Designing a nanobody against UPF0122 protein C7381_104121

The target is the UPF0122 protein C7381_104121 from Tissierellia, or possibly one domain of it. Its binding site spans several helices and adjoining loops, mixing hydrophobic side chains with charged ones.

Target sequence: MIEYFELGRLYDFYKELLTDRQREALDLYYNDDLTMIEIAEELGISKQAVSTNIKNGVSNLEKFEENLKLARNYYIIESAKDKLENLYNNSVKKKDLPTDVEEEIFAILSMLDEI

Starting nanobody: EVQLLESGGGLVQAGDSLRLSCAASGRTFSIHTMGWFRQAPGKEREFVAAINLSSGSTYYADSVKGRFTISRDNAKNTVYLQMNSLKPEDTAIYYCAADYWTRSSRAGLPDAYLYWGQGTQVTVSS

This is the structural model for those sequences.
């Protein structure tokens, strides 16, 4: 298991890299909470094909994160943003830092929000 | 790929207890649901118990409620089924099942589970 990430997070990052069949099966299974038989009926394919598409989709999400690390990097960036936000908010409340330092921290936070 | 290994089955007398174990291996994501199903000769596979591995919420079939307890050891990626006050009607092959999603209202449906073990036999003689 990628210890830090749930399957749903990886789906949100990488769903557009899945095949259409894998994405559709995973979306119905994950987001719509359908059983494999219900998905098979919806898509007009066998239950075995649904199971294969879900399992292959999960395997692909694992490979995408192993190679691209988008979820890992996003987590690191969000953690850094949280620390800077706390520093900024505490400084504004306590007036611990010069105004130009506060403004530079705010500018950095704005840059990180664009990622 | 997730692999499930059941153990703890055997032959016991009515009124006895058994503890089944299911160890999950080979996975790369958090398993959110694990459960037990059973199948007696000539019958369809039926739900026994399930547990949400994140919240600890448990679900039981009415026929085993009060006698069976499902529990987890997340450090070992293992769930247990403690079966007390066993009856001959509990005789079946017991299968472990697992899935990556939380399946609360669907926890009793076999088709809500991607992964299955090979089963362990429980025989309760009178």
């Amino acid at each position: 298991m990628i210890e830090y990430f749930e399957l749903g997070r990886l789906y949100d990052f990488y769903k557009e890299l899945l095949t259409d069949r894998q994405r559709e099966a995973l979306d119905l299974y994950y987001n719509d909470d359908l059983t494999m038989i219900e998905i098979a009926e919806e898509l007009g394919i066998s239950k075995q094909a649904v199971s294969t598409n879900i399992k292959n989709g999960v395997s692909n999400l694992e490979k995408f994160e192993e190679n691209l690390k988008l979820a890992r990097n996003y987590y690191i960036i969000e953690s850094a943003k949280d620390k800077l936000e706390n520093l900024y908010n505490n400084s504004v409340k306590k007036k611990d830092l010069p105004t130009d330092v506060e403004e530079e921290i705010f500018a950095i936070l704005s840059m990180l929000d664009e990622i | 790929e997730v692999q499930l290994l059941e153990s703890g089955g055997g032959l016991v007398q009515a009124g006895d207890s058994l503890r089944l174990s299911c160890a999950a291996s080979g996975r790369t994501f958090s398993i959110h649901t694990m459960g037990w199903f059973r199948q007696a000769p000539g019958k369809e596979r039926e739900f026994v118990a399930a547990i949400n591995l994140s919240s600890g919420s448990t679900y039981y079939a009415d026929s085993v409620k009060g006698r069976f307890t499902i529990s987890r050891d997340n450090a070992k990626n293992t769930v247990y089924l403690q079966m007390n006050s066993l009856k001959p009607e509990d005789t079946a092959i017991y299968y472990c099942a697992a899935d990556y999603w939380t399946r609360s209202s669907r926890a009793g449906l076999p088709d809500a589970y991607l992964y299955w073990g090979q089963g362990t036999q429980v025989t309760v003689s009178s």

All structures and binding effects described here come from computation and are not experimental results. Residues are numbered sequentially along each chain, with no antibody numbering scheme.

At the start, the binder's CDR1 loop meets target E6, L7, L10, V58 and E62. Its CDR3 loop shares target L7 and V58 and extends over Y29, Y30, D33 through E38, K47, I54 and K55. Each round mutates the binder and compares the result with the baseline, the best design so far.

1. Is R27W tolerated without loss of affinity? Prediction: yes, and affinity even improves. Neither arginine nor tryptophan makes steady contact with the target from this CDR1 position. Elsewhere, binder H32 gains packing on target E3 and binder R106 a salt bridge to target D33, while binder R103 loses hydrogen bonds to the target backbone. The contacts offer no direct explanation, though an uncharged residue may suit the loop better. R27W enters the baseline.

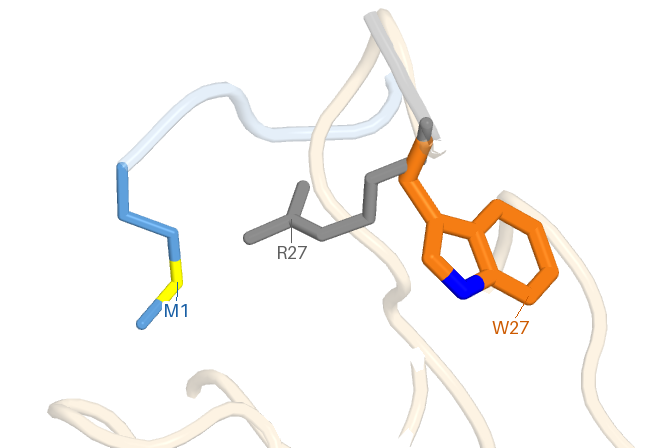
R27W near target M1, with the old side chain in gray, the new one in orange and the target in blue. Here and below, any dashes link polar atoms that lie close in one sampled model; the text counts only contacts that most of the models share.

2. In which direction does R106W/D111S shift affinity? Prediction: sharply downward. In the baseline, these CDR3 residues pair with opposite charges on the target: R106 with D33 and E38, and D111 with K47. The variant cannot be placed reliably on the target. Neither tryptophan nor serine can form a salt bridge, a plausible cause, though the two mutations cannot be judged separately. The baseline stands.

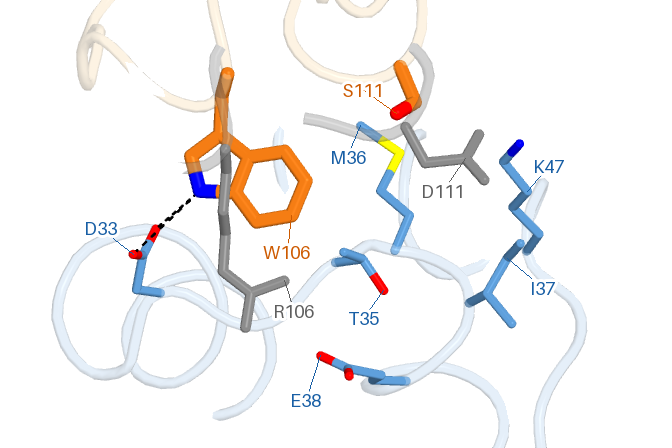
R106W/D111S with target D33, T35, M36, I37, E38 and K47.

3. D99T: keep or toss, as far as binding goes? Prediction: toss, since binding worsens greatly. Binder D99, in CDR3, lies against target Y29 and hydrogen-bonds to it. With threonine, no convincing complex emerges. Threonine can also form hydrogen bonds, but it is branched and uncharged, so the site probably depends on the reach or charge of the carboxylate.

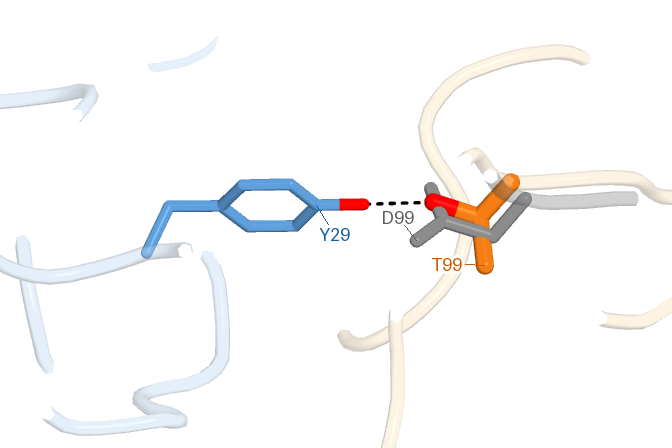
D99T beside target Y29.

4. How does affinity change with Y113G/L114R? Prediction: it falls steeply. In CDR3, Y113 only grazes target Y29 and M36, while L114 rests on target Y29, I54 and K55. The variant's binding geometry is left uncertain. Arginine would bring a positive charge to a largely hydrophobic patch beside a lysine, and glycine could loosen the loop. Either may be responsible, and neither is kept.

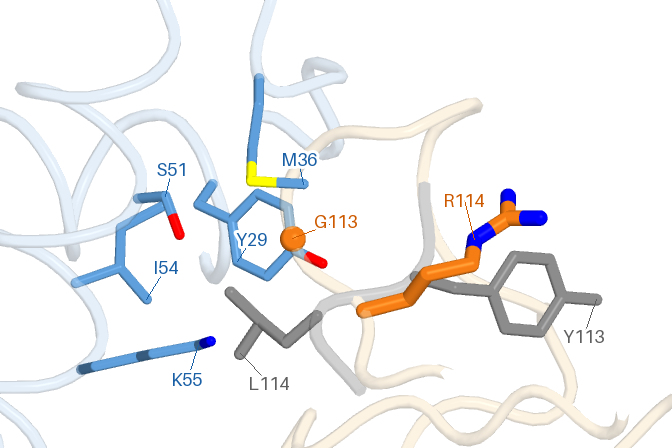
Y113G/L114R laid onto the earlier design's pose, with target Y29, M36, S51, I54 and K55.

5. Could F29M strengthen binding? Prediction: no, binding likely stays about level. Binder F29, in CDR1, nestles against target L7, L10, V58 and E62. Methionine gives up V58, keeps the rest and adds target F5, while binder S30 also gains a backbone hydrogen bond with F5. A flexible hydrophobic side chain apparently serves about as well as the ring. With no clear gain, the baseline retains F29.

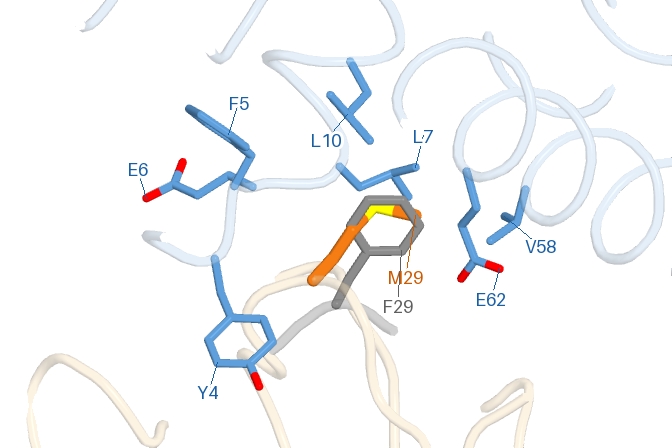
F29M among target F5, L7, L10, V58 and E62.

6. Can the binder take W27L/W101F without losing affinity? Prediction: yes, and affinity rises. In CDR1, L27 packs against target Y4, where W27 has no lasting contact. In CDR3, F101 retains the tryptophan's contacts with target L7, Y29 and Y30 but not Y4. The binder shifts: its T28 and F29 now touch target F5, with T28 also bonding backbone to backbone, while its R103 and A112 lose hydrogen bonds to target Y29. The smaller side chains may let CDR1 settle against the target's N-terminal loop. Both join the baseline.

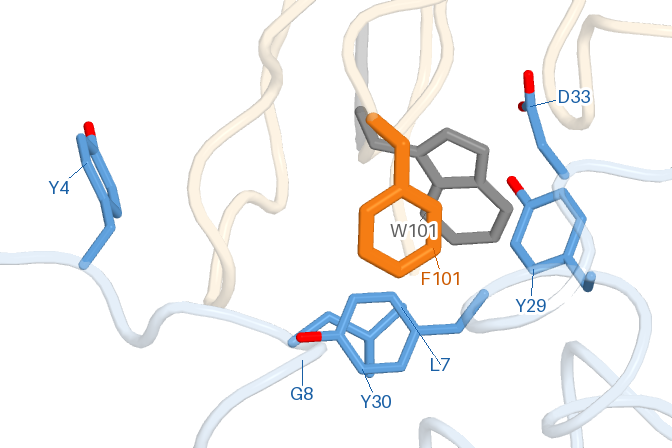
W101F with target Y4, L7, G8, Y29, Y30 and D33.

7. Which way does L27R/F101Y move affinity? Prediction: far downward. Binder L27 sits on target Y4, and binder F101 on target L7, Y29 and Y30. The mutations add a charge at the first contact and a hydroxyl at the second, and no dependable bound arrangement is found. Both contacts may prefer nonpolar partners, but this round cannot divide the blame. The baseline is unchanged.

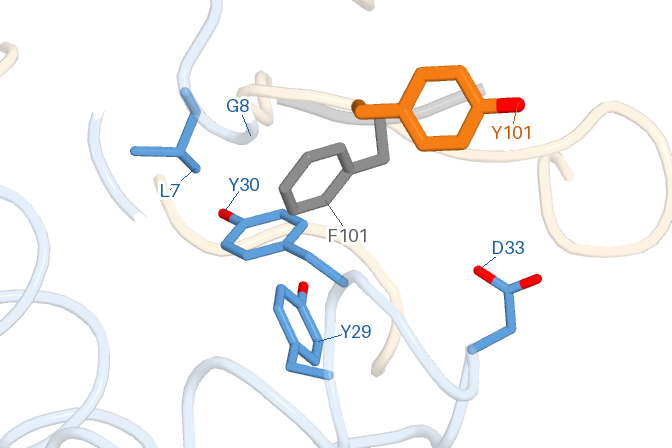
F101Y with target L7, G8, Y29, Y30 and D33.

8. Is D111S/L114V one to keep or to toss? Prediction: toss, as binding is much weaker. Binder D111 makes a salt bridge to target K47, touches I37 and pairs its backbone with M36. Binder L114 covers target M36, I54 and K55. The variant has no well-defined position on the target. Serine removes the charge and valine shortens the hydrophobic reach, so CDR3 may lose its grip in either place or both.

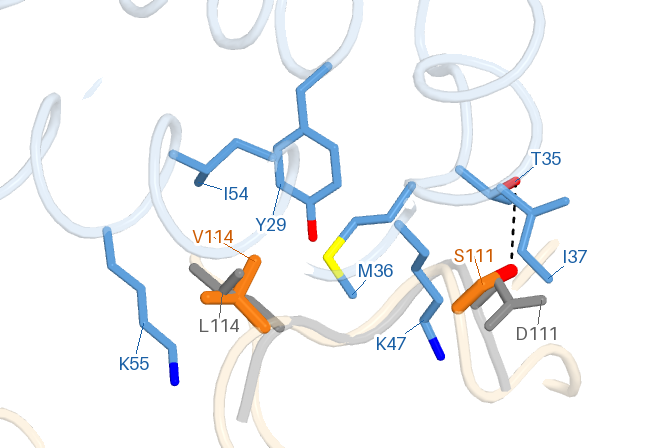
D111S/L114V with target M36, I37, K47, I54 and K55.

9. What happens to affinity with Y100N/L109E? Prediction: it drops markedly. In CDR3, Y100 spans target L7 and V58, whereas the smaller, polar N100 reaches only L7. Binder E109 packs on target T35, which leucine merely brushes, and binder T28 loses its packing on target F5. Poorer coverage of the hydrophobic patch is a reasonable suspect, although the added negative charge could also matter. Neither mutation is adopted.

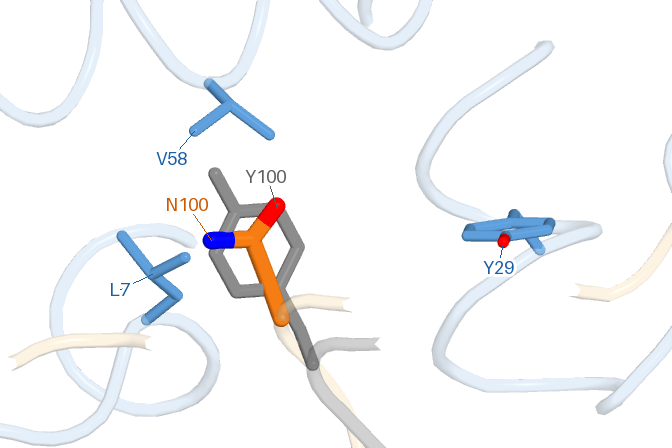
Y100N with target L7, Y29 and V58.

10. Might Y100S boost binding? Prediction: no, it likely reduces binding greatly. Serine is too short to replace the ring that bridges target L7 and V58, and the variant finds no credible fit. This single mutation agrees with round 9 in suggesting that binder position 100 needs a large side chain with a broad nonpolar face. Y100 stays.

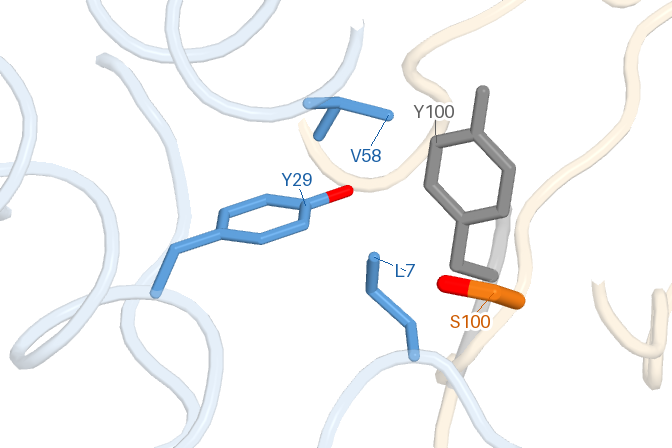
Y100S with target L7, Y29 and V58.

11. Is F101W tolerated with affinity intact? Prediction: no, much affinity is lost. Tryptophan keeps target L7 and Y30 but trades Y29 for G8, and binder T28 and F29 lose their hold on target F5. The larger ring seems to disturb the seating of CDR1. Because this reverses just one mutation from round 6, it shows that phenylalanine is favored here, at least alongside binder L27. F101 stays.

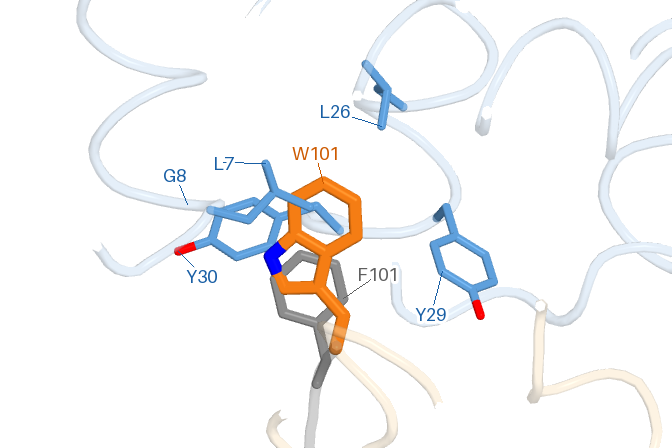
F101W with target L7, G8, L26, Y29 and Y30.

12. Does F101W/Y113K shift affinity up or down? Prediction: down, by a wide margin. The baseline has F101 against target L7, Y29 and Y30, and Y113 in faint contact with target M36. The variant's placement is too uncertain to read new contacts. Since F101W is already costly alone, this says little about lysine at 113, except that it offers no rescue. Both are discarded.

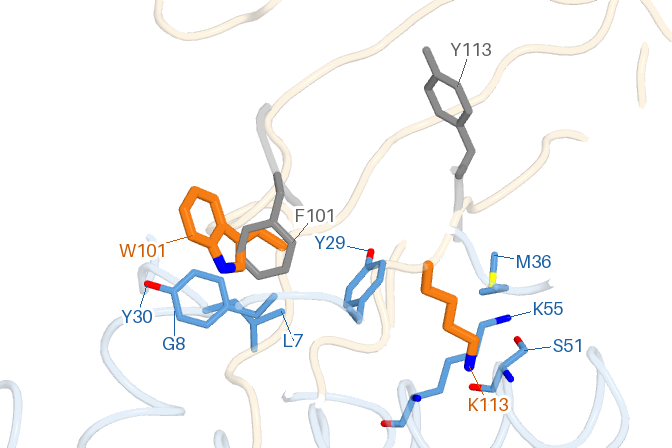
F101W/Y113K laid onto the earlier design's pose, with target L7, Y29, Y30, M36, S51 and K55.

13. Keep or toss H32W/R103V? Prediction: toss, because binding deteriorates badly. Binder H32, in CDR1, hydrogen-bonds to target E6. Binder R103, in CDR3, forms a salt bridge with target D33 and a hydrogen bond to the backbone of L34. The variant yields no trustworthy complex. Bulky tryptophan and nonpolar valine probably suit these acidic partners poorly, though their individual costs are unknown.

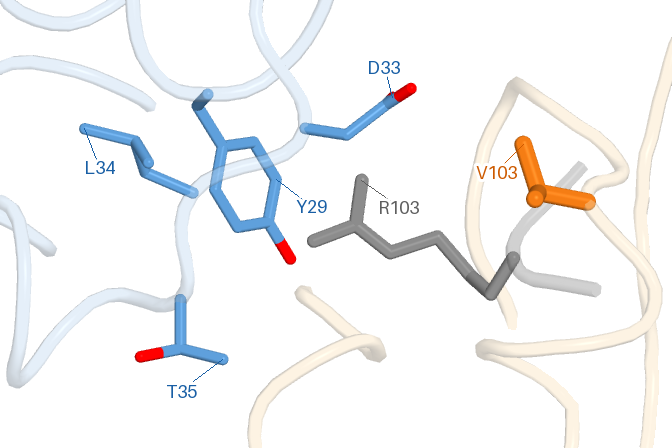
R103V with target Y29, D33, L34 and T35.

14. How does affinity respond to S55D? Prediction: it rises. Binder position 55 lies in CDR2 and has no steady contact with the target as either serine or aspartate. An effect on loop shape or overall charge is conceivable, but the contacts do not account for the gain. S55D is carried into the baseline.

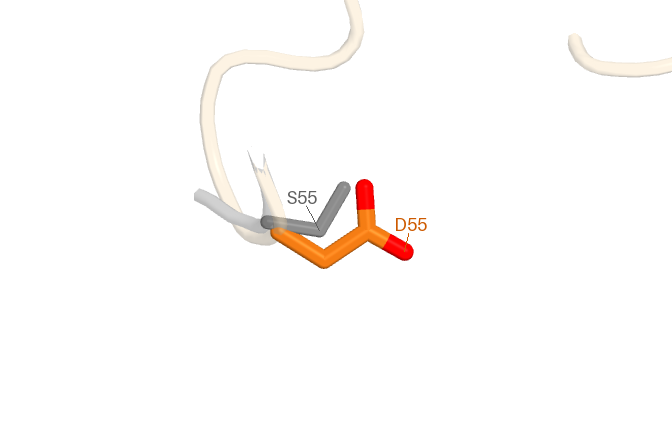
S55D, with no target residue close enough to be drawn.

15. Could L27K tighten binding? Prediction: no, it likely weakens binding considerably. Lysine gives up leucine's packing on target Y4. Two hydrogen bonds also disappear, one between the backbones of binder T28 and target F5, the other from framework N77 to target Y4. New CDR3 contacts with target Y29 do not appear to compensate. Together with rounds 1 and 7, this suggests that position 27 favors a hydrophobic residue over a positive one. L27 remains.

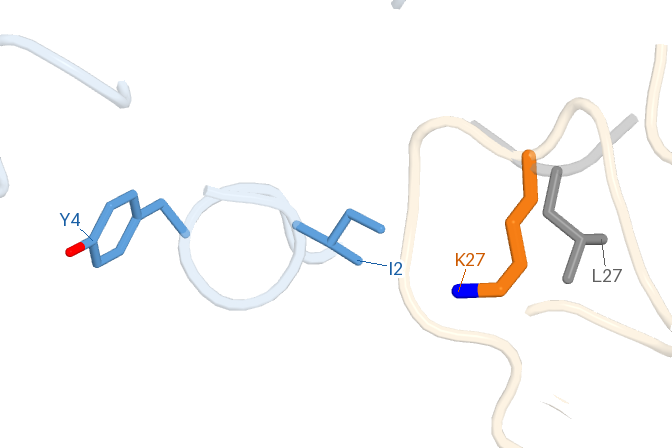
L27K near target I2 and Y4.

16. Is L114Y accepted at no cost in affinity? Prediction: no, the loss is large. Binder L114 fits among target M36, S51, I54 and K55, and with tyrosine no reliable binding mode appears. The longer, rigid ring may not fit this space. Arginine and valine also fare poorly here, albeit with accompanying mutations, so leucine's size and shape may both count. The baseline keeps L114.

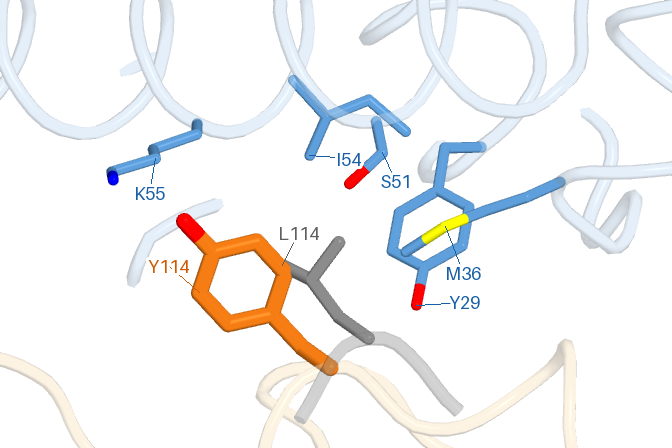
L114Y with target Y29, M36, S51, I54 and K55.

17. In which direction does Y115E push affinity? Prediction: downward. Binder Y115, in CDR3, packs along target K55, and glutamate replaces that packing with a salt bridge. Binder R103 gains hydrogen bonds to the target backbone, but binder Y100 loses target V58 and binder L114 loses target S51. A charge pair that must compete with water may be worth less than the packing it displaces. Y115 is retained.

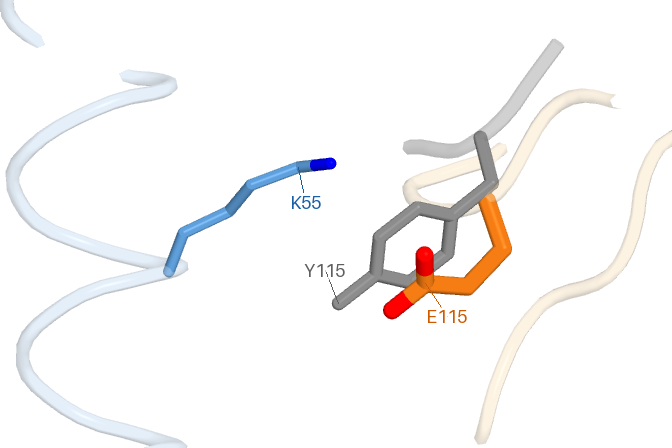
Y115E beside target K55.

The best design overall is the baseline from round 14, which differs from the start by R27L/S55D/W101F. It is predicted to bind far better than the starting nanobody, with moderate confidence in the modelled interface.

Final sequence: EVQLLESGGGLVQAGDSLRLSCAASGLTFSIHTMGWFRQAPGKEREFVAAINLSDGSTYYADSVKGRFTISRDNAKNTVYLQMNSLKPEDTAIYYCAADYFTRSSRAGLPDAYLYWGQGTQVTVSS

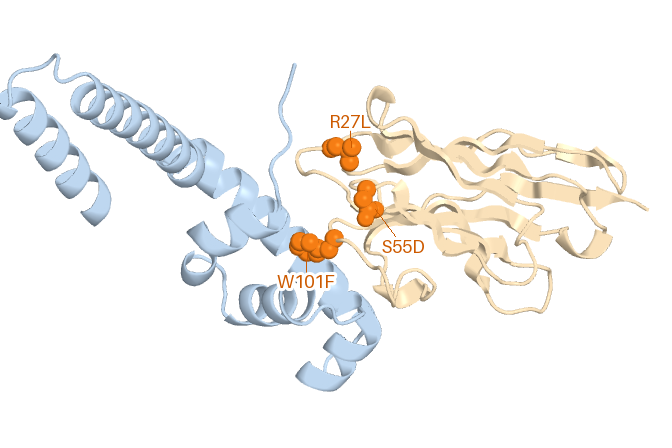
The final complex, with the target in pale blue, the binder in pale orange and side chains that differ from the start as orange spheres.

The predictions favor a binder that covers the target's hydrophobic surface with closely fitted side chains. In CDR1, that means leucine at 27 against target Y4, and phenylalanine or methionine at 29 against target L7 and L10, with binder T28 and S30 bonding to the backbone of target F5. In CDR3, it means tyrosine at 100 across target L7 and V58, phenylalanine at 101 against target Y29 and Y30, leucine at 114 by target M36 and I54, and tyrosine at 115 along target K55.

Around this core, the models favor keeping binder D99 bonded to target Y29. They also favor binder H32 at target E6, binder R103 and R106 at target D33 and E38, and binder D111 at target K47, although these four are changed only in double mutants. Aspartate at binder 55 is preferred for reasons that remain unclear.

The changes to avoid, on these predictions, are a positive charge at binder 27, a small polar residue at 100, a bulkier ring at 101, tyrosine at 114, stripping charges from CDR3, and trading the packing at 115 for a salt bridge.